The target is the single-stranded DNA-binding protein of Leuconostoc litchii, or possibly one domain of it: MNISQEAVKRVNSVEPGTEFTVKDLFTGIEWYSFLNNQRLSADKVFLDLVESGQVPNVSALGKKIRNKHFYLKN

The starting binder is a nanobody of 126 residues: DVQLVESGGGLVQAGGSLRVSCAASGRTSDILRMGWFRQAPGKEREFVAAIFVLVGATYYADSVKGRFTISRDSAKNTVYLQMNSLKPEDTAVYYCAAREYTGGMTNARTVNYNYWGQGTQVTVSS

Predicted complex (target, then binder):
């Protein structure tokens, strides 16, 4: 599974006004089935996509808590 | 460890305006959003408006869109609700709320806020 591409797809069903992390877009079973390097890569790639405007209706909220990237569905 | 204090409630005639304020103090650096809810006697607490403090995005209940404006003064850690064109059905206790991330997705419109103020009464007479 391409985790960052799947995250972009799943964000489409997130209701406007919802804050989230990349991990929140997956079930616990899915997330812990990924290799650690795949999770780290997906986090970096998803942030890049959001900051370059390639994820419609999503804003980055910045790093704030426990070094996690937070996002808002607009 | 976050305290919210509302002020500015009162009695106002229908068609009038009122601004309520919410001052946040304590450990406020982890707050992602702040919101206003209201509760009339015998009714459930309902969402009014929310603001995401880092990006300034705002959300409103349909019943107040175009009449109410939420805003924030970051220098004072204060959130405002400007209420215009007030109607008797806007009569309620208005509560300020704040959310810090505790895991999982939550929506600004739900009552999943960690901190709540004491409320301020707004009464709109006909």
């Amino acid at each position: 599974m391409n985790i960052s591409q799947e995250a972009v797809k799943r964000v489409n069903s997130v209701e406007p006004g919802t804050e989230f992390t990349v991990k929140d877009l997956f079930t616990g079973i899915e997330w812990y089935s990924f290799l650690n390097n795949q999770r780290l890569s997906a986090d970096k790639v998803f942030l890049d996509l959001v900051e370059s405007g390639q994820v419609p209706n999503v804003s980055a909220l910045g790093k704030k808590i426990r070094n996690k990237h937070f996002y808002l569905k607009n | 460890d976050v305290q919210l204090v509302e002020s500015g409630g009162g009695l106002v005639q229908a068609g009038g305006s009122l601004r309520v304020s919410c001052a946040a103090s304590g450990r406020t650096s982890d707050i992602l959003r702040m919101g206003w809810f209201r509760q009339a006697p015998g009714k459930e607490r309902e969402f009014v408006a929310a603001i995401f403090v880092l990006v300034g995005a705002t959300y409103y209940a349909d019943s107040v869109k175009g009449r109410f404006t939420i805003s924030r003064d970051s220098a004072k850690n204060t959130v405002y609700l400007q209420m215009n064109s007030l109607k008797p059905e806007d009569t309620a206790v208005y509560y300020c709320a704040a959310r810090e991330y505790t895991g999982g997705m939550t929506n600004a419109r739900t009552v999943n806020y960690n901190y709540w103020g004491q409320g301020t009464q707004v009464t709109v007479s006909s």

The site spans two stretches of the target, V14 to L25 and A60 to N74. The nanobody's CDR3 runs along the strand from G17 to F20, pairing backbone to backbone, while CDR1 and CDR2 reach target residues including E19, L61, I65 and L72. Numbering is sequential along each chain and follows no antibody scheme.

All structures and binding effects described here are computed, and none should be taken as an experimental result. Each design is made from, and compared with, the best so far, called the template.

The first design changes R to I at position 99 in CDR3, where the arginine forms a salt bridge with target E19. Predicted binding is weaker, and the model cannot place the variant reliably. Isoleucine has no charge to offer the glutamate, which probably accounts for the loss.

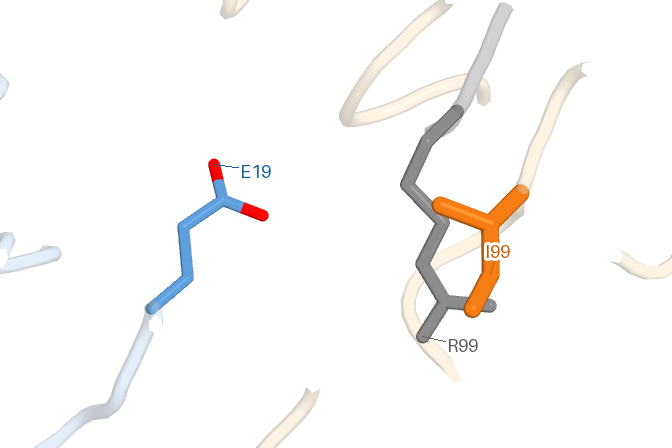
R to I at position 99 beside target E19, with the old side chain gray, the new one orange and target residues blue. In every panel, a dashed line is a polar contact in that particular model; the text goes by what most predictions agree on, which may be fewer bonds.

Also in CDR3, N107 hydrogen-bonds to target T18 and the backbone of P16 while resting against G17. Changing N to T at position 107 is predicted to destabilize the complex. The pose becomes uncertain, but threonine, shorter and branched, may be unable to reproduce the amide's hydrogen bonds.

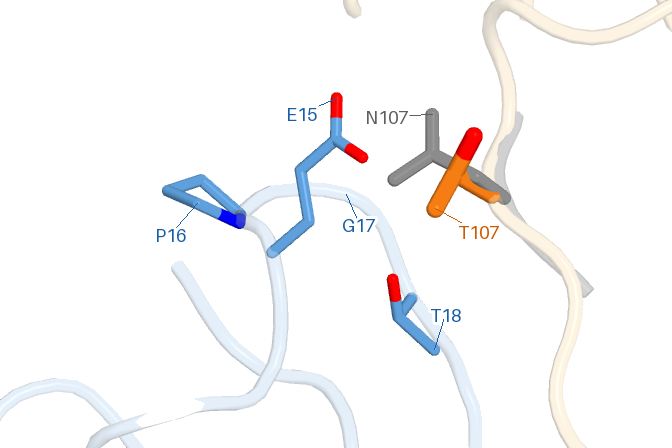
N to T at position 107, with target E15, P16, G17 and T18.

The next design changes N to W at position 107, putting an indole where the amide meets target P16, G17 and T18. The result is a large predicted loss, with no dependable pose. A bulky ring is probably hard to accommodate so close to the target's backbone.

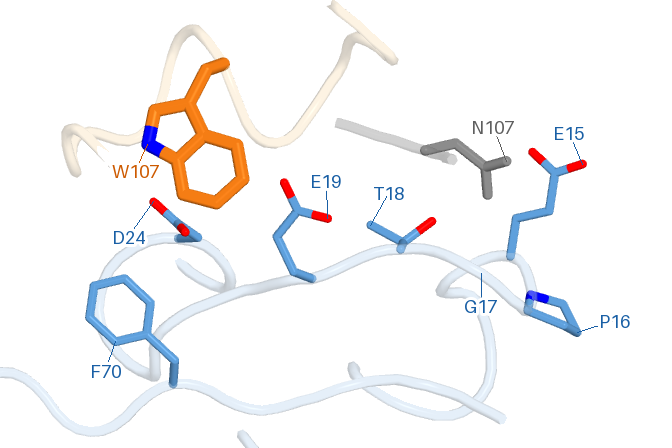
N to W at position 107, overlaid on the template's pose near target E15 to E19.

Changing R to K at position 99 offers a different cation in place of the arginine that pairs with target E19. Predicted affinity is much higher, and this design becomes the template. The lysine only grazes E19, so the contacts do not explain the gain. Taken with the isoleucine result, it suggests that positive charge is useful here and that the slimmer side chain fits better.

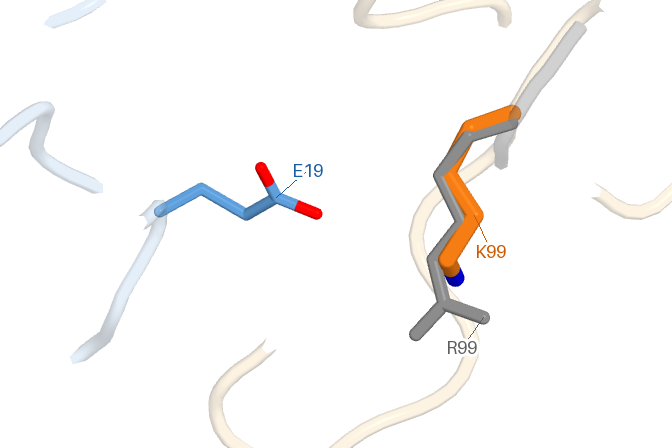
R to K at position 99, with target E19.

On this template, N to K at position 107 replaces the amide that bonds to target P16 and T18. Predicted binding is much weaker, and the placement is again unreliable. Threonine, tryptophan and lysine all fall short, which points to a need for asparagine's particular length and its ability both to donate and to accept hydrogen bonds.

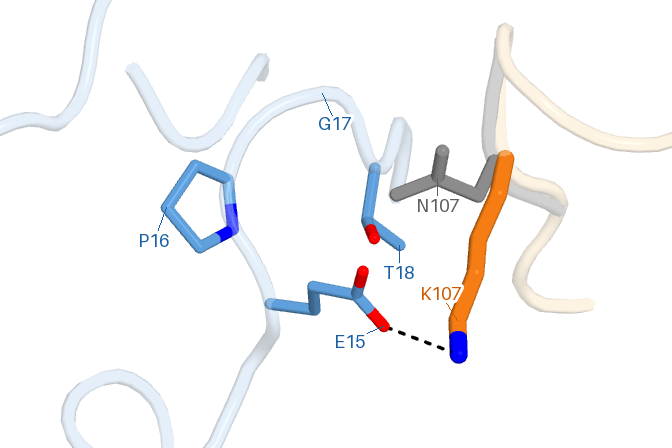
N to K at position 107, with target E15 to T18.

One design combines S to I at position 29, Y to L at position 59 and K to F at position 99. In the template, S29 brushes target K63, Y59 lies against G17 and bonds to the backbone of K73, and K99 grazes E19. Together they give a predicted loss. I29 finds no lasting partner, L59 keeps only G17, and F99 skims E19. Binder M105 also loses target F20, and binder T106 its side-chain bond to E19. The missing hydroxyl and charge are plausible causes, but their effects cannot be separated.

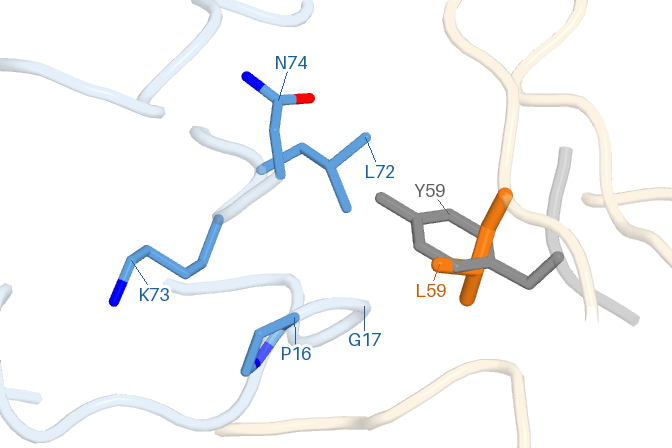
Y to L at position 59, with target P16, G17, L72, K73 and N74.

In CDR1, L32 makes only light contact with target E19 and I65. With L to I at position 32, predicted affinity is much lower. Isoleucine touches the same residues, and K64, just as lightly, so the contacts offer no explanation. Branching nearer the backbone might disturb the loop's shape.

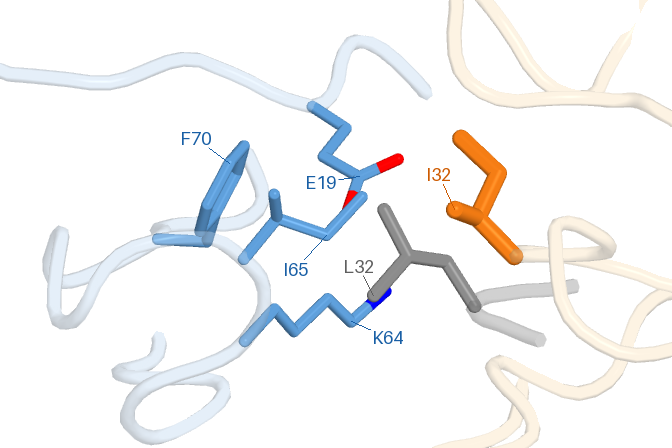
L to I at position 32, with target E19, K64, I65 and F70.

The change of F to Q at position 52 removes a CDR2 ring that lies against target E19 and L72. It is predicted to destabilize the complex strongly. The glutamine meets target L61 instead, as does binder L54, while in CDR3 N107 loses target G17 and R109 its bond to P16. A flexible polar chain seems a poor substitute for a flat hydrophobic face that may also help seat CDR3.

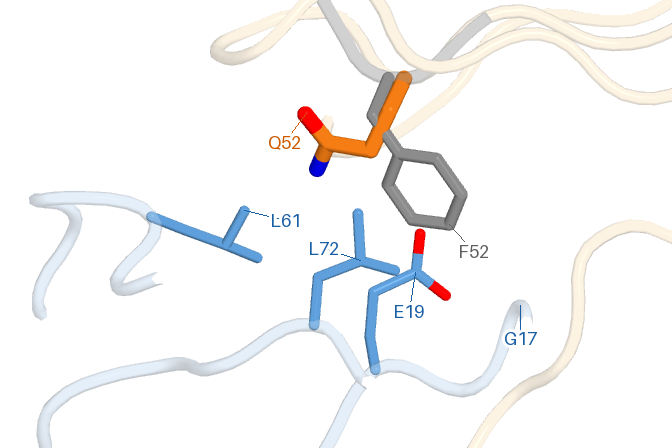
F to Q at position 52, with target G17, E19, L61 and L72.

G104 in CDR3 passes close to target E19 and D24. Changing G to L at position 104 weakens predicted binding. The leucine makes no firmer contact with either acid, and neighboring M105 loses target V14. Glycine may permit a turn that sets the methionine in place.

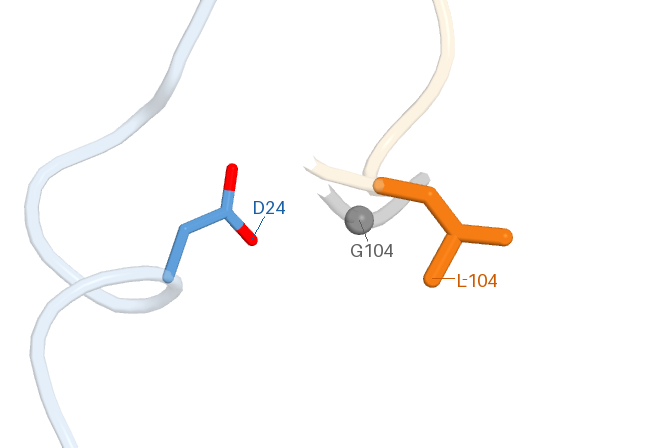
G to L at position 104, with target D24.

The next design makes D to S at position 30, Y to V at position 101 and R to P at position 109. In the template, D30 forms a salt bridge with target K63, Y101 leans on T21, and R109 hydrogen-bonds to the backbone of P16. The predicted loss is large, and the pose is too uncertain to assign contacts. Charges and an aromatic ring disappear as proline constrains the loop, so no single change can be blamed.

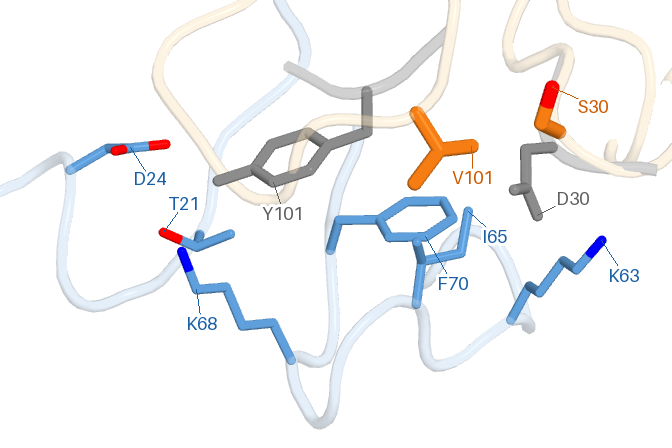
Y to V at position 101 and D to S at position 30, overlaid on the template's pose near target T21, D24, K63, I65, K68 and F70.

On its own, R to G at position 109 removes the side chain that reaches the backbone of target P16. Predicted affinity falls sharply, and the model settles on no clear arrangement. The cause could be the lost bond, the lost charge or the extra freedom that glycine gives CDR3.

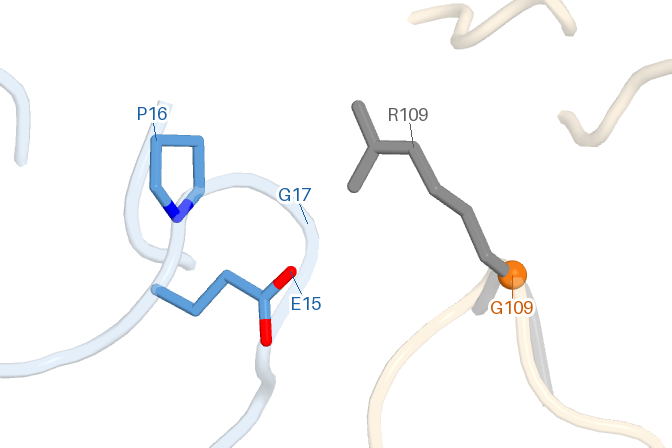
R to G at position 109, with target E15, P16 and G17.

In CDR2, L54 sits at the fringe of target L61 and K63. Changing L to S at position 54 brings a predicted gain and is carried forward. The serine hydrogen-bonds to the backbone of L61, and binder Y101 now contacts L61 too. A small polar group that finds a backbone partner appears more useful than a hydrophobic one that buries little.

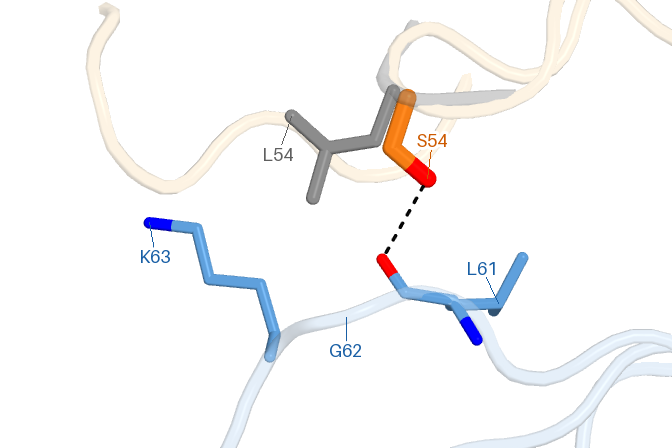
L to S at position 54, with target L61, G62 and K63.

The change of R to K at position 109 exchanges the group bonded to target P16 for an amine. Predicted binding is essentially unchanged, and the template keeps its arginine. The lysine holds no persistent target contact, and binder N107 loses G17. The bond to P16 thus seems dispensable, and the glycine result more likely reflects charge or loop conformation.

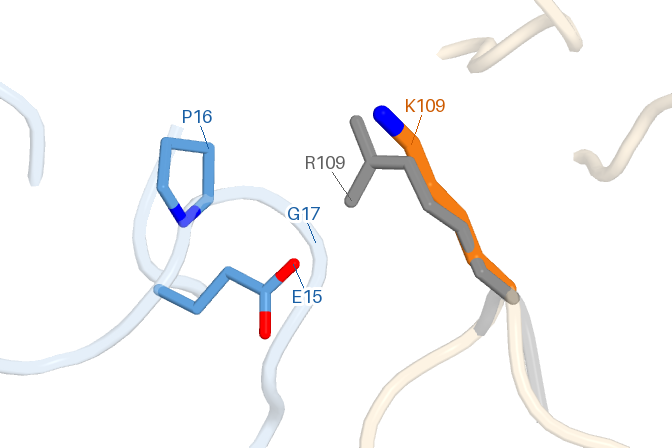
R to K at position 109, with target E15, P16 and G17.

Within CDR3, one design joins T to S at position 102, G to D at position 103 and T to S at position 106. Beforehand, T102 has no regular partner, G103 skims target F70, and T106 bonds to E19 through both backbone and side chain. The combination is predicted to stabilize the complex and becomes the template.

D103 forms salt bridges with target R66 and K68, S102 brushes I65 and F70, and S106 keeps only the backbone bond to E19. Elsewhere, binder K99 gains a salt bridge and F52 a contact with target E19, and binder Y59 reaches L72. Binder D30 and Y101 lose target K63, and Y101 also leaves L61. Placing an acid beside basic residues is an attractive explanation, although no design isolates it.

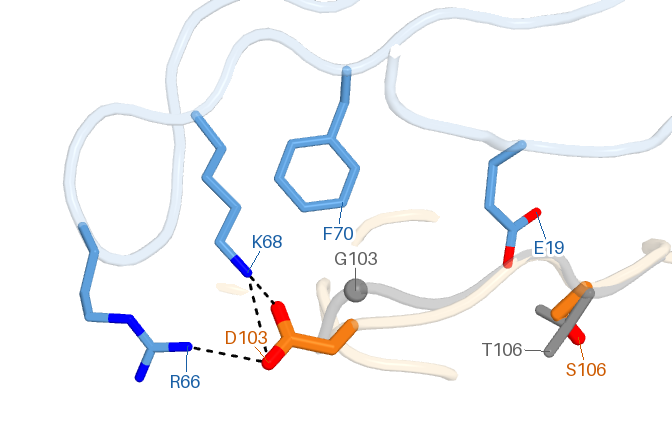
T to S at position 106 and G to D at position 103, with target E19, R66, K68 and F70.

Another design combines L to S at position 32, M to L at position 105 and A to V at position 108. L32 rests on target E19, M105 nestles among V14, T18, F20 and D24, and A108 pairs with the backbone of G17. Predicted affinity stays about level, and the template stands. S32 hydrogen-bonds to E19, L105 retains only T18 and D24, and V108 adds packing against G17 to its backbone bond. Binder S29 and D30 engage target K63 and R33 presses against E19, while F52 and K99 lose their hold on E19, and R109 on P16. Gains and losses may simply cancel.

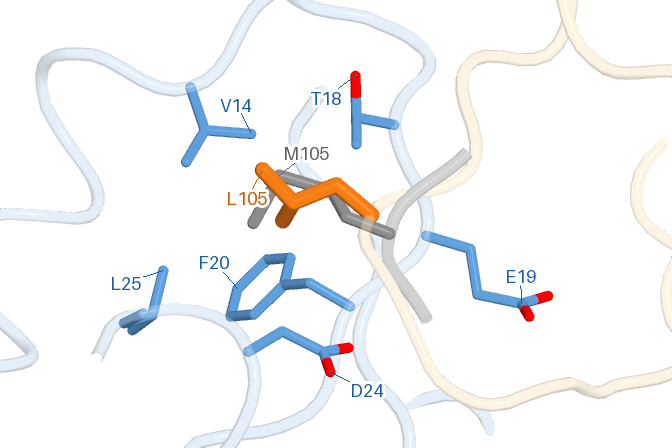
M to L at position 105, with target V14, T18, E19, F20, D24 and L25.

R33 in CDR1 forms a salt bridge with target E19. With R to Y at position 33, predicted binding is far weaker. The tyrosine makes no sustained contact, and binder F52 and K99 also lose their interactions with E19, although S106 gains a bond to it and M105 reaches target L25. The arginine probably both complements the glutamate's charge and organizes the residues around it.

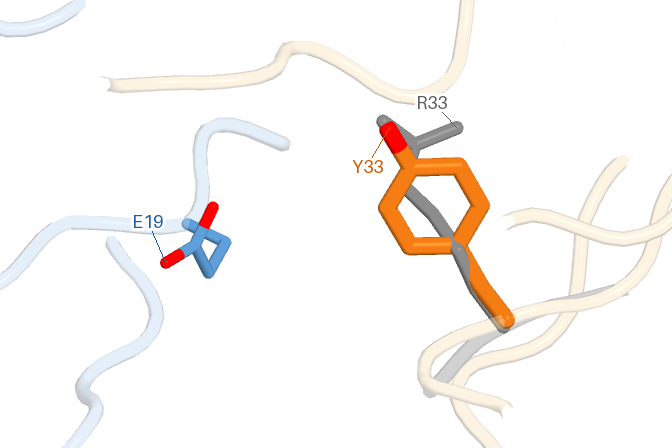
R to Y at position 33, with target E19.

Y59 now lies across target P16, G17 and L72 and bonds to the backbone of K73. Changing Y to E at position 59 lowers predicted affinity. Glutamate keeps only G17. Binder Y101 gains target K63, but F52 and K99 lose their grip on E19, and R109 on P16. The acid apparently replaces neither the ring's broad surface nor its hydrogen-bond donor.

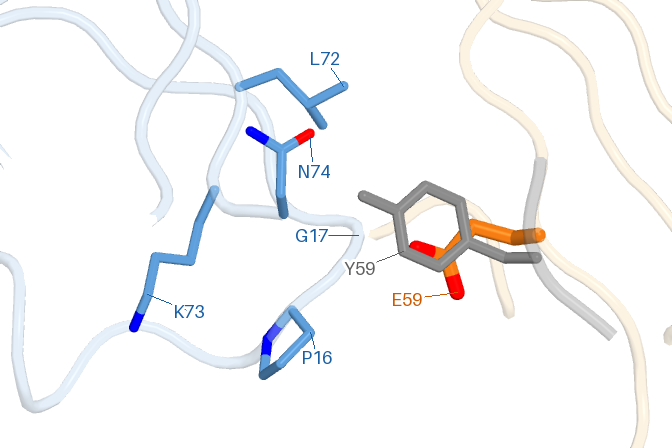
Y to E at position 59, with target P16, G17, L72, K73 and N74.

Changing Y to T at position 59 puts a hydroxyl on a short side chain in place of the ring that spans target P16, G17, L72 and K73. This gives a large predicted loss. Threonine has no stable target contact. Binder K99 and R109 lose their bonds, despite new contacts from M105 to target L25 and from S106 to E19. Reach seems to matter, since glutamate and leucine at least still meet G17.

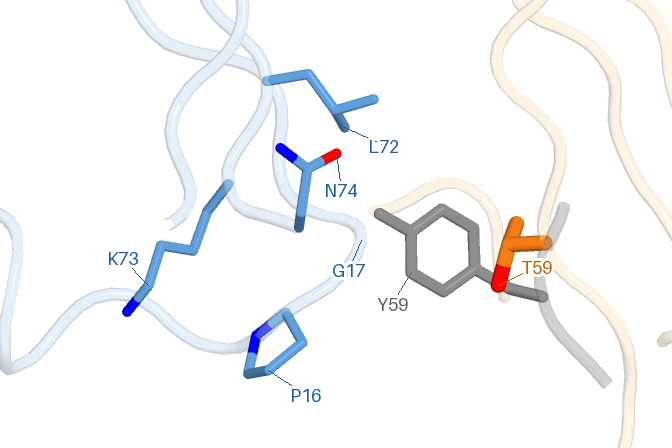
Y to T at position 59, with target P16, G17, L72, K73 and N74.

S29 in CDR1 lightly touches target K64. Changing S to T at position 29 leaves predicted binding about the same, and the serine stays. T29 bonds to target K63 through its own backbone, so the added methyl group probably contributes little.

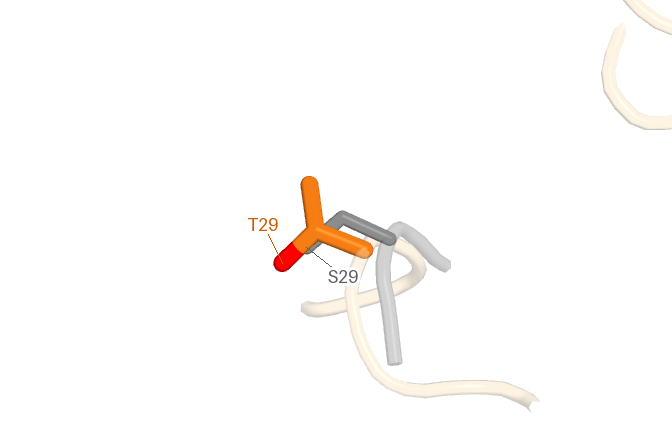
S to T at position 29, with no target residue close enough to be drawn.

The best design carries serine at positions 54, 102 and 106, lysine at 99 and aspartate at 103. Its modelled interface is confident, and its predicted binding is much stronger than that of the starting nanobody.

Its sequence is: DVQLVESGGGLVQAGGSLRVSCAASGRTSDILRMGWFRQAPGKEREFVAAIFVSVGATYYADSVKGRFTISRDSAKNTVYLQMNSLKPEDTAVYYCAAKEYSDGMSNARTVNYNYWGQGTQVTVSS

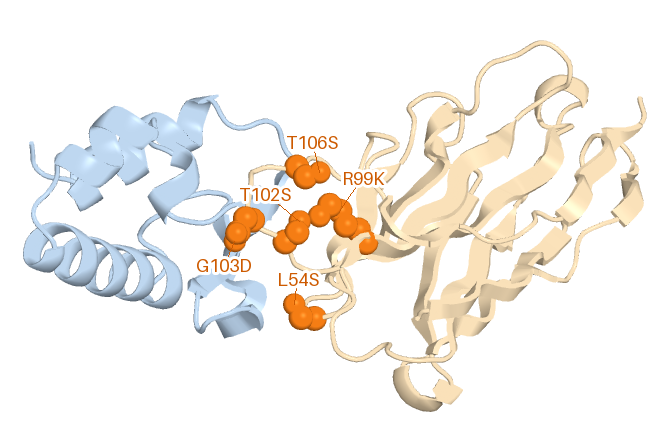
The final complex, with the target pale blue, the binder pale orange and the side chains that differ from the start as orange spheres.

For this target, the predictions favor a binder that surrounds E19 with positive charge, using arginine at position 33 and lysine at 99. They favor a CDR3 that pairs with the target's backbone through positions 106 and 108, with asparagine at 107 to bond to P16 and T18. Aromatic side chains suit the surface around target L72, with phenylalanine at 52 and tyrosine at 59, whose hydroxyl can reach the backbone of K73. Binder Y101 and M105 supply further packing, though neither is tested alone.

Toward the edges, the predictions favor serine at 54 near target L61, arginine or lysine at 109 and, more tentatively, aspartate at 103 facing target R66 and K68. Position 29 accepts serine or threonine. They argue against removing the charges beside E19, trading the rings at 52 and 59 for polar chains, replacing N107, putting leucine at 104 or glycine at 109, and even exchanging L32 for its isomer isoleucine.